The target is a bacterial histidinol-phosphatase.

Target sequence: MFEEELAFAGDLAGAAGEIALSLFGTDLRVKLKPDHSPVTEADTSIEAMVRERVRERYPSDAVLGEEGGLEGGGSRRWIVDPIDATKNFADGVQIWGTLIALAVDDEPVLGVVNAPALGERYEAVRGGGARLNGQPIRVSRADRLNRAFVLHGSVELVLEGPYAAPLQEVFRDARRNRGFGDFWGHMLVARGSADAMFERELATWDFAAVQVIVEEAGGRVTTFEGGPLEHGGSVLSTNRVLHDEILARLKGSAW

Starting nanobody, numbered sequentially along the chain: QLQLVESGGGLVQAGGSLRLSCTASGRTYGMGWFRQGPGKEREFVASINWSGSSTYYADSVKGRFTISRDNAKNTLYLQMNSLKSEDTAVYYCAKLWGLLPESYYYSEEGYNVWGKGTRVTVSS

This is the structural model for those sequences.
């Protein structure tokens, strides 16, 4: 069971949160990477701290991070996103967090999402259920799209790409929709406050912790094609009950 | 333990074609083909993500080789057309570590399980 690793991940996320909060709302320098994604001093400092502490505590474990790539080998890999939603962080918007997962044999087995500006910490380990600030959480029970609250990140999701038309129909037919994006939309599904979350083009460090938490809360997570997650692909998180109806609508877009 | 078994190698004349197969004994993610020619270091040939939506090729094989996969059969393919003498090598199937970014599809460091290889000889 990964209890010691989960506690370690929680300590990392807490330390990361202190670093990030000390810089949130200050005059940050934002750099654009070759893929046009942003990075700040907070991202670099947090990832360096995580790598140092993993080397000290678990010297045989690998680390995969957004800023420094893959270091090390073996069956155990820590996956870190030092600041998910770096643009929000840089703009002074509170919806950002540190995401930490451990994968064993390429399967995420635990995840921590720490959003200190929101006062929210989500965590899960396989078989242990999901928690928000220490309290058990579960997905919602909405069983039809016309009774569902559905979420997205950027509006480009419904304006572009092969899923634009079917997603427009899904959002139009849902009871309610909002752009509560990034990690937070998936956490709203995990805690039962929303019923489905749609994102595209997510990196591994964006979804690994999220996947464990949503699934341990009783939800389901796949690509828009209904398959296993992979780097750079789509992510659909739901309360499980809605998942097949949503996949069917996405598939029925062949016009 | 996951095992990868290549097949389909052999002797072929320049300009000809061969299709290599690699069967996996269990779950895989991204996969790739590498090759090692006589007296050379092993080099990247082609790779593919799990869904098949992304494929990557070494410049030396673009337009001539096509990577594909059949996930129902746990099988990876390399269709090699317009073969040249410099394509003579032992070809290795490899399984990518799960959940890795695109940059790792091109290099040996991204791969954690390797087949034993199948020999391709291109005669003039």
């Amino acid at each position: 069971m990964f209890e010691e690793e989960l506690a370690f991940a929680g300590d990392l996320a807490g330390a990361a949160g202190e670093i990030a909060l000390s810089l949130f709302g200050t005059d940050l320098r934002v750099k654009l990477k070759p893929d046009h994604s942003p990075v700040t001093e907070a991202d670099t400092s947090i990832e360096a701290m995580v790598r140092e502490r993993v080397r000290e505590r678990y010297p045989s474990d690998a680390v995969l991070g957004e800023e420094g790539g893959l270091e090390g080998g073996g069956s155990r890999r820590w996956i870190v996103d030092p600041i998910d939603a770096t643009k929000n962080f840089a703009d002074g918007v509170q919806i950002w967090g540190t995401l930490i997962a451990l994968a064993v044999d390429d399967e995420p087995v635990l995840g921590v999402v720490n959003a200190p500006a929101l006062g929210e910490r989500y965590e899960a380990v396989r078989g242990g259920g999901a928690r928000l600030n220490g309290q058990p959480i579960r997905v919602s029970r909405a069983d039809r799209l016309n009774r569902a609250f559905v979420l997205h990140g950027s509006v480009e999701l419904v304006l572009e790409g092969p899923y634009a038309a079917p997603l427009q129909e899904v959002f139009r037919d849902a009871r309610r929709n909002r752009g509560f994006g990034d990690f937070w939309g998936h956490m709203l599904v995990a805690r039962g406050s929303a019923d489905a979350m749609f994102e595209r083009e997510l990196a591994t460090w964006d979804f690994a912790a999220v996947q464990v938490i949503v699934e341990e809360a009783g939800g389901r997570v796949t690509t828009f094609e209904g398959g296993p997650l992979e780097h750079g692909g789509s992510v659909l998180s739901t309360n499980r009950v809605l998942h097949d109806e949503i996949l069917a609508r996405l598939k029925g877009s062949a016009w | 333990q996951l095992q990868l078994v290549e097949s389909g190698g052999g002797l072929v004349q320049a300009g000809g074609s061969l299709r290599l197969s690699c069967t996996a004994s269990g779950r895989t993610y991204g996969m790739g083909w590498f090759r090692q020619g006589p007296g050379k270091e092993r080099e990247f040939v082609a790779s593919i993500n799990w869904s098949g939506s992304s494929t990557y090729y070494a410049d030396s094989v673009k337009g001539r080789f096509t990577i594909s996969r059949d996930n129902a059969k746990n099988t990876l393919y390399l269709q090699m057309n317009s073969l040249k003498s410099e394509d003579t090598a032992v070809y290795y199937c490899a399984k990518l570590w799960g959940l890795l970014p695109e940059s790792y599809y091109y290099s040996e460091e991204g791969y954690n399980v390797w087949g034993k290889g199948t020999r391709v000889t291109v005669s003039s």

All structures and outcomes here are computed predictions, and none has been tested experimentally.

## Step 1: L99Y

The nanobody change L99Y ranks about the same as the starting design. L99 rests against target P108, T204 and F207, and its backbone hydrogen bonds to T204. Tyrosine keeps all of this and reaches target L229, while binder W97 picks up target G73. The extra contact brings no evident benefit, so the start remains the parent, the design on which the next change is made.

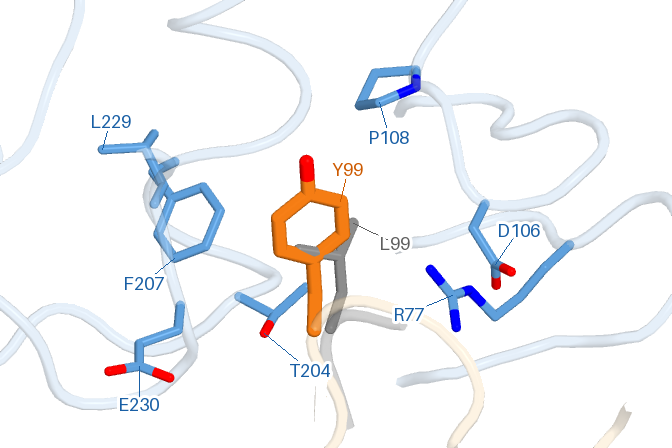
L99Y, with the old side chain in gray, the new one in orange and target residues, including P108, T204, F207 and L229, in blue. These views use one predicted model apiece and draw its polar contacts as dashes; only those that persist from model to model count as bonds in the text.

## Step 2: W97F/L100G

With W97F/L100G, the modelled interface deteriorates sharply. In the parent, W97 lies against target G74 and R77, and L100 against target L70. Both replacements are smaller, and the nanobody can no longer be placed with confidence. Lost packing is a plausible cause, but this step cannot separate the two changes.

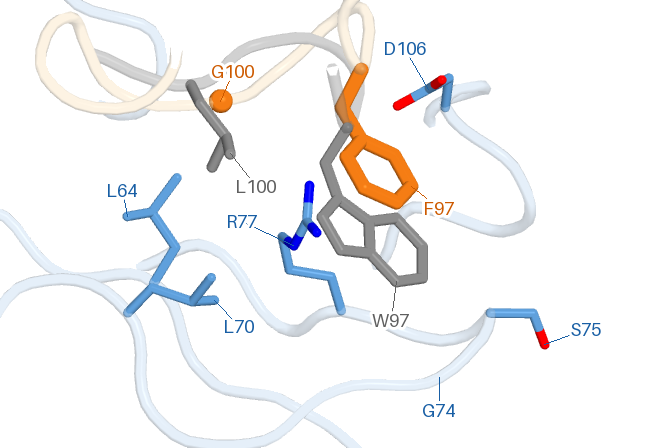
W97F/L100G near target L70, G74 and R77.

## Step 3: Y29H/L100F

Y29H/L100F ranks far worse than the parent. Binder Y29 packs against target D106 and hydrogen bonds to its backbone and to target E107. A shorter histidine might not reach these partners, and a rigid phenylalanine at 100 might fit poorly beside target L70. The variant has no reliable binding position, so either could be responsible.

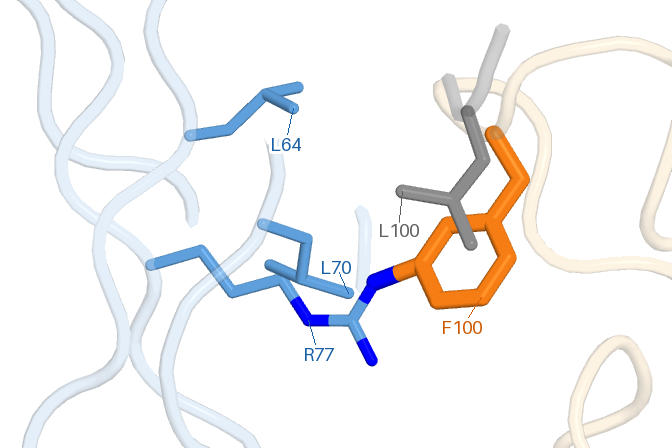
L100F with target L64, L70 and R77.

## Step 4: N49S/Y104W

The pair N49S/Y104W is predicted to diminish binding greatly. Binder N49 hydrogen bonds to and packs against target E230, which the shorter serine only grazes. At binder 104, tryptophan still covers target L70, but tyrosine's hydrogen bond to the L70 backbone is gone. Each change costs a polar contact, and either or both may explain the drop.

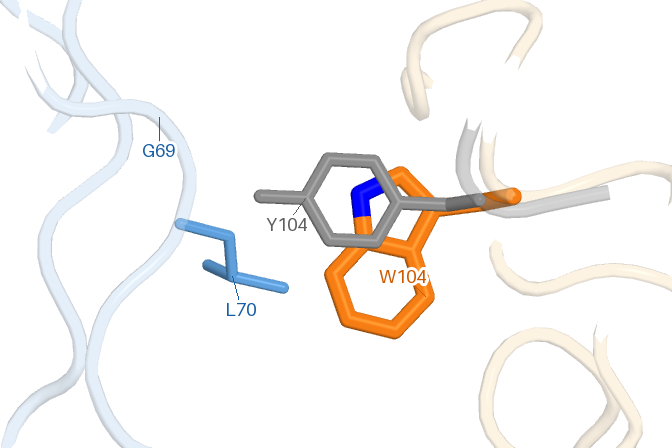
Y104W beside target G69 and L70.

## Step 5: R27S/W97Q

R27S/W97Q leaves the ranking essentially unchanged, and the parent stays. Serine gives up the salt bridge from binder R27 to target E107, and binder S51 loses a hydrogen bond to target E230. Glutamine at 97 trades tryptophan's packing for a hydrogen bond to target R77. Neither the salt bridge nor the large ring seems essential, although a gain at one position could mask a loss at the other.

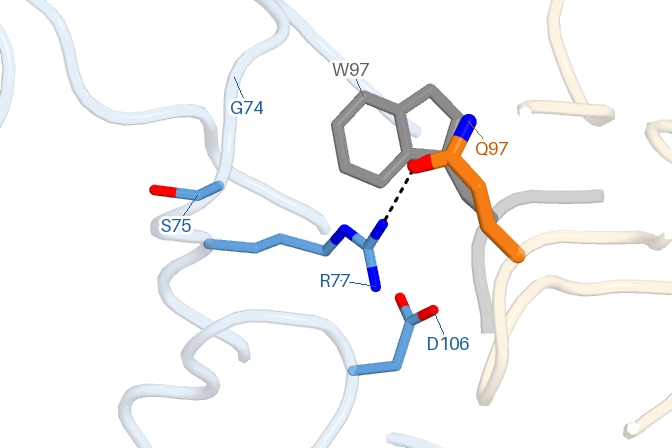
W97Q among target G74, S75, R77 and D106.

## Step 6: L100G/E102K

The design carrying L100G/E102K ranks much worse. Glycine removes the side chain that meets target L70, and lysine reverses the charge of a residue that only brushes target H231. The binding position becomes uncertain, as in the earlier pairs that altered L100, which casts suspicion on that shared position.

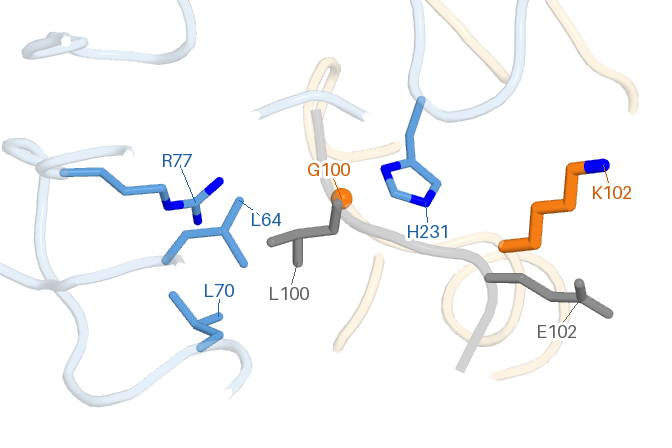
L100G/E102K with target L64, L70, R77 and H231.

## Step 7: L100F

On its own, L100F makes the modelled interface deteriorate severely. Leucine's contact with target L70 gives way to a complex with no dependable arrangement. This change alone is thus enough to produce a drop like that of step 3. Both side chains are hydrophobic, so size or shape probably matters here.

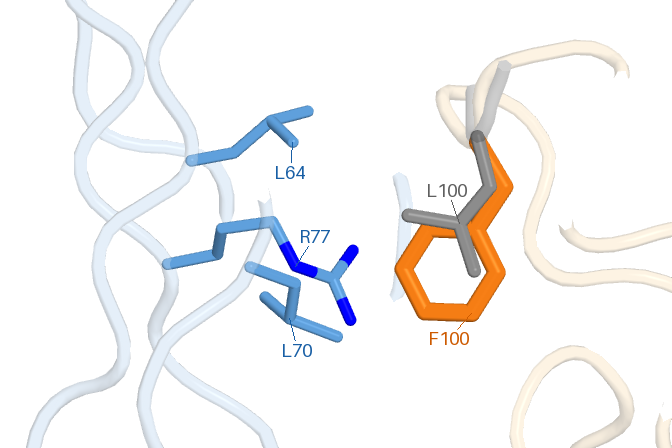
L100F next to target L64, L70 and R77.

## Step 8: S103E

S103E ranks better and becomes the new parent. Neither serine nor glutamate at binder 103 keeps a consistent contact with the target, so the contacts do not explain the gain. An effect on loop shape or longer-range electrostatics is possible.

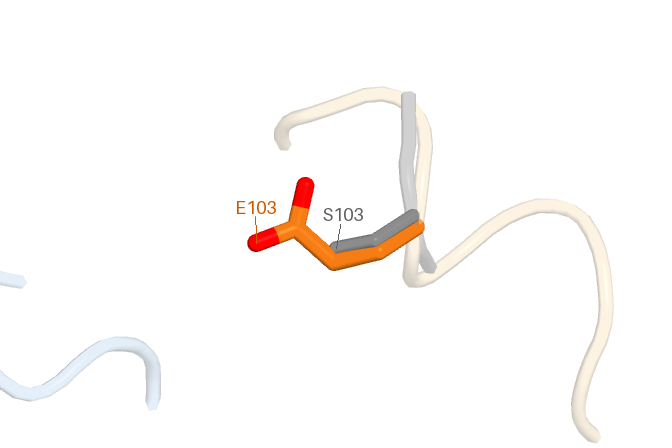
S103E, with no target residue close enough to draw.

## Step 9: L100G

Made on the parent that now carries S103E, L100G is predicted to diminish binding sharply. Without the leucine against target L70, the nanobody has no well-defined placement. Glycine removes a hydrophobic surface and frees the backbone, and either could unsettle the binding loop.

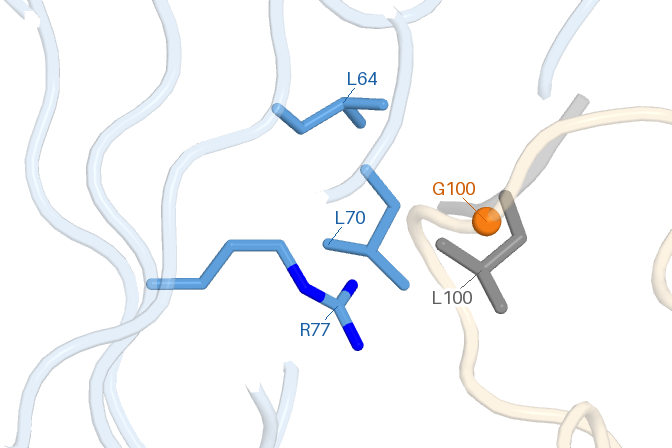
L100G near target L64, L70 and R77.

## Step 10: L100F

L100F, now alongside S103E, again ranks far worse. As before, replacing the leucine that touches target L70 leaves the docking uncertain. The glutamate at binder 103 evidently does not make an aromatic ring acceptable at 100.

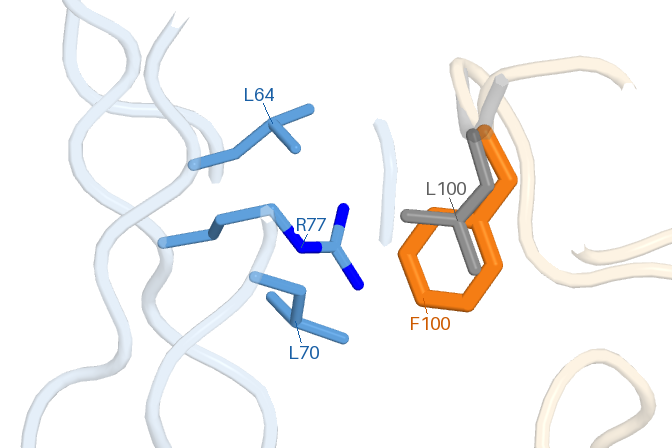
L100F and the surrounding target residues L64, L70 and R77.

## Step 11: P101G

The modelled interface deteriorates greatly with P101G. In the parent, the proline ring nestles against target L64, W205 and H231, whereas glycine retains only a faint touch on H231. Proline offers a compact nonpolar surface suited to aromatic neighbors and also restrains the backbone. Both roles may count.

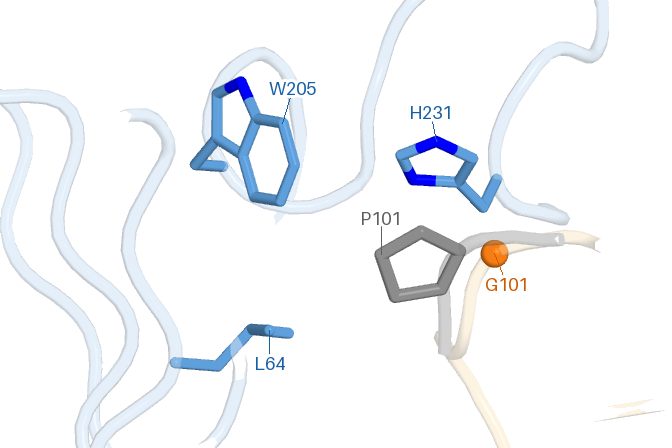
P101G with target L64, W205 and H231.

## Step 12: L99G/G110Q

L99G/G110Q is predicted to boost binding, and both changes join S103E in the parent. Glycine at 99 loses the packing against target P108, T204 and F207 but preserves the backbone hydrogen bond to T204. Glutamine at 110 makes glancing contact with target L70 and R77. Elsewhere, binder W97 gains packing against target D106, and binder N49 loses its hydrogen bond to target E230.

Neither change can be credited alone. Together with step 1, though, this suggests that position 99 contributes more through its backbone than its side chain.

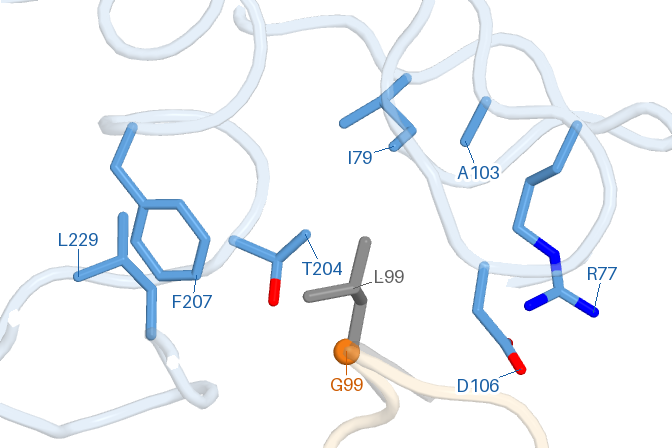
L99G amid target residues including D106, T204, F207 and L229.

## Step 13: W97R

With W97R the modelled interface improves, and the change is carried forward. In the parent, tryptophan lies along target G74, S75, R77, D105 and D106. Arginine gives up that packing and brings its positive charge close to target R77, normally an unfavorable pairing. Binder N49 regains its hydrogen bond to target E230, while binder W50 loses contact with target G227.

The contacts at 97 do not account for the gain. The restored bond may help, and the acidic target residues D105 and D106 may offset the repulsion.

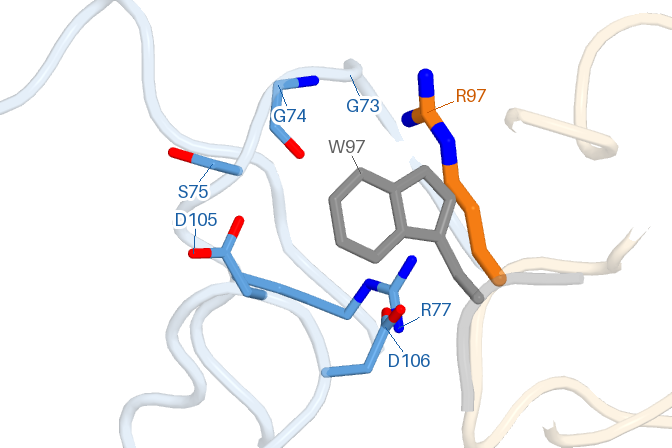
W97R beside target G74, S75, R77, D105 and D106.

## Step 14: L100Q

L100Q ranks far worse than the updated parent. Here leucine only skims target L70, R77 and H231, yet swapping it for a polar residue of similar size leaves no trustworthy binding position. Since glycine and phenylalanine also fare badly, leucine's particular shape and hydrophobicity may support the loop's conformation beyond its direct contacts.

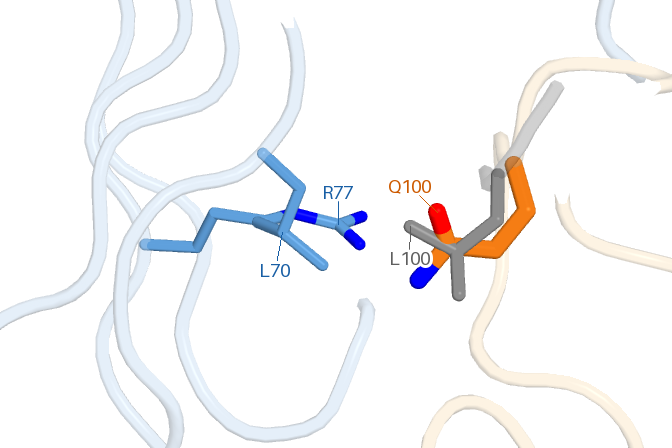
L100Q with target L70 and R77.

## Step 15: P101N/Y104W

Predicted binding diminishes steeply with P101N/Y104W. The parent's P101 sits against target W205 and H231, and its Y104 packs against target L70 and hydrogen bonds to that backbone. The variant cannot be docked reliably. Losing the proline ring would fit step 11 and losing the tyrosine hydroxyl would fit step 4, but their shares are unknown.

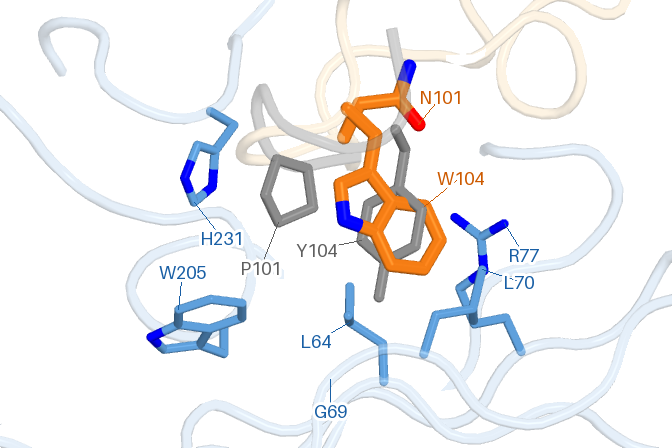
P101N/Y104W near target L64, L70, W205 and H231.

## Step 16: E102N

E102N ranks worse, so the parent is kept. Glutamate and asparagine both make only marginal contact with target H231, and binder W50 even recovers its packing against target G227. The contacts leave the decline unexplained, though the negative charge may be useful at this position.

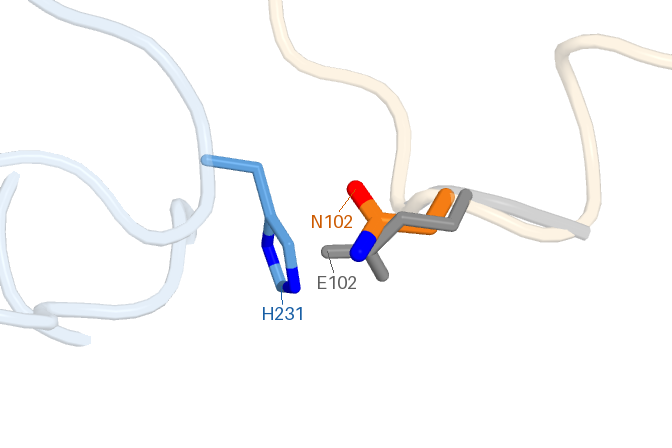
E102N next to target H231.

## The final design

The best design comes from step 13 and carries W97R/L99G/S103E/G110Q. It ranks far better than the start, and its interface is predicted with confidence.

Final sequence: QLQLVESGGGLVQAGGSLRLSCTASGRTYGMGWFRQGPGKEREFVASINWSGSSTYYADSVKGRFTISRDNAKNTLYLQMNSLKSEDTAVYYCAKLRGGLPEEYYYSEEQYNVWGKGTRVTVSS

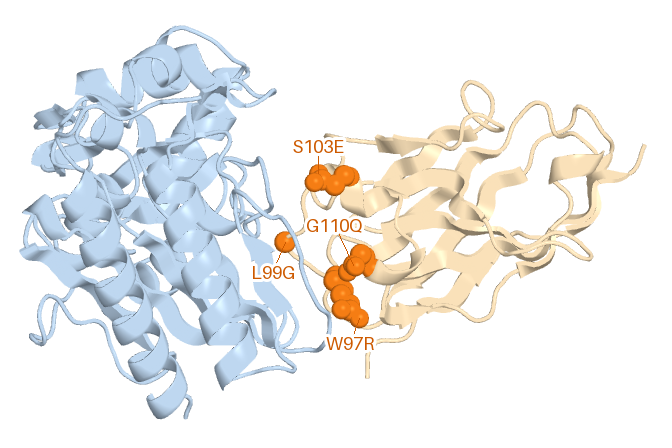
The whole final complex, with the target in pale blue, the binder in pale orange and the side chains that differ from the start as orange spheres.

## What this target wants

The predictions most clearly favor keeping binder L100 and P101: a medium-sized aliphatic side chain near target L70, followed by a proline against target W205 and H231. Just before them, binder G98 makes backbone hydrogen bonds to target R77 and D106, and binder G99 to target T204. Bulk at 99 appears unnecessary.

Around this loop, the best model keeps a polar network. Binder N49, S51 and the W50 backbone hydrogen bond to target E230, while W50 also packs against target P228. Binder K95 and R27 offer positive charges to target D106 and E107, respectively, although R27 may be dispensable. Tyrosines combine packing with hydrogen bonding, binder Y29 at target D106 and E107 and binder Y104 at target L70. None of these network residues is changed alone, so their individual importance is less certain.

The predictions also favor arginine over tryptophan at binder 97, glutamate at 102 and 103, and G99 paired with Q110. They argue against glycine, phenylalanine or glutamine at 100, glycine at 101, asparagine at 102, and the pairs N49S/Y104W and P101N/Y104W.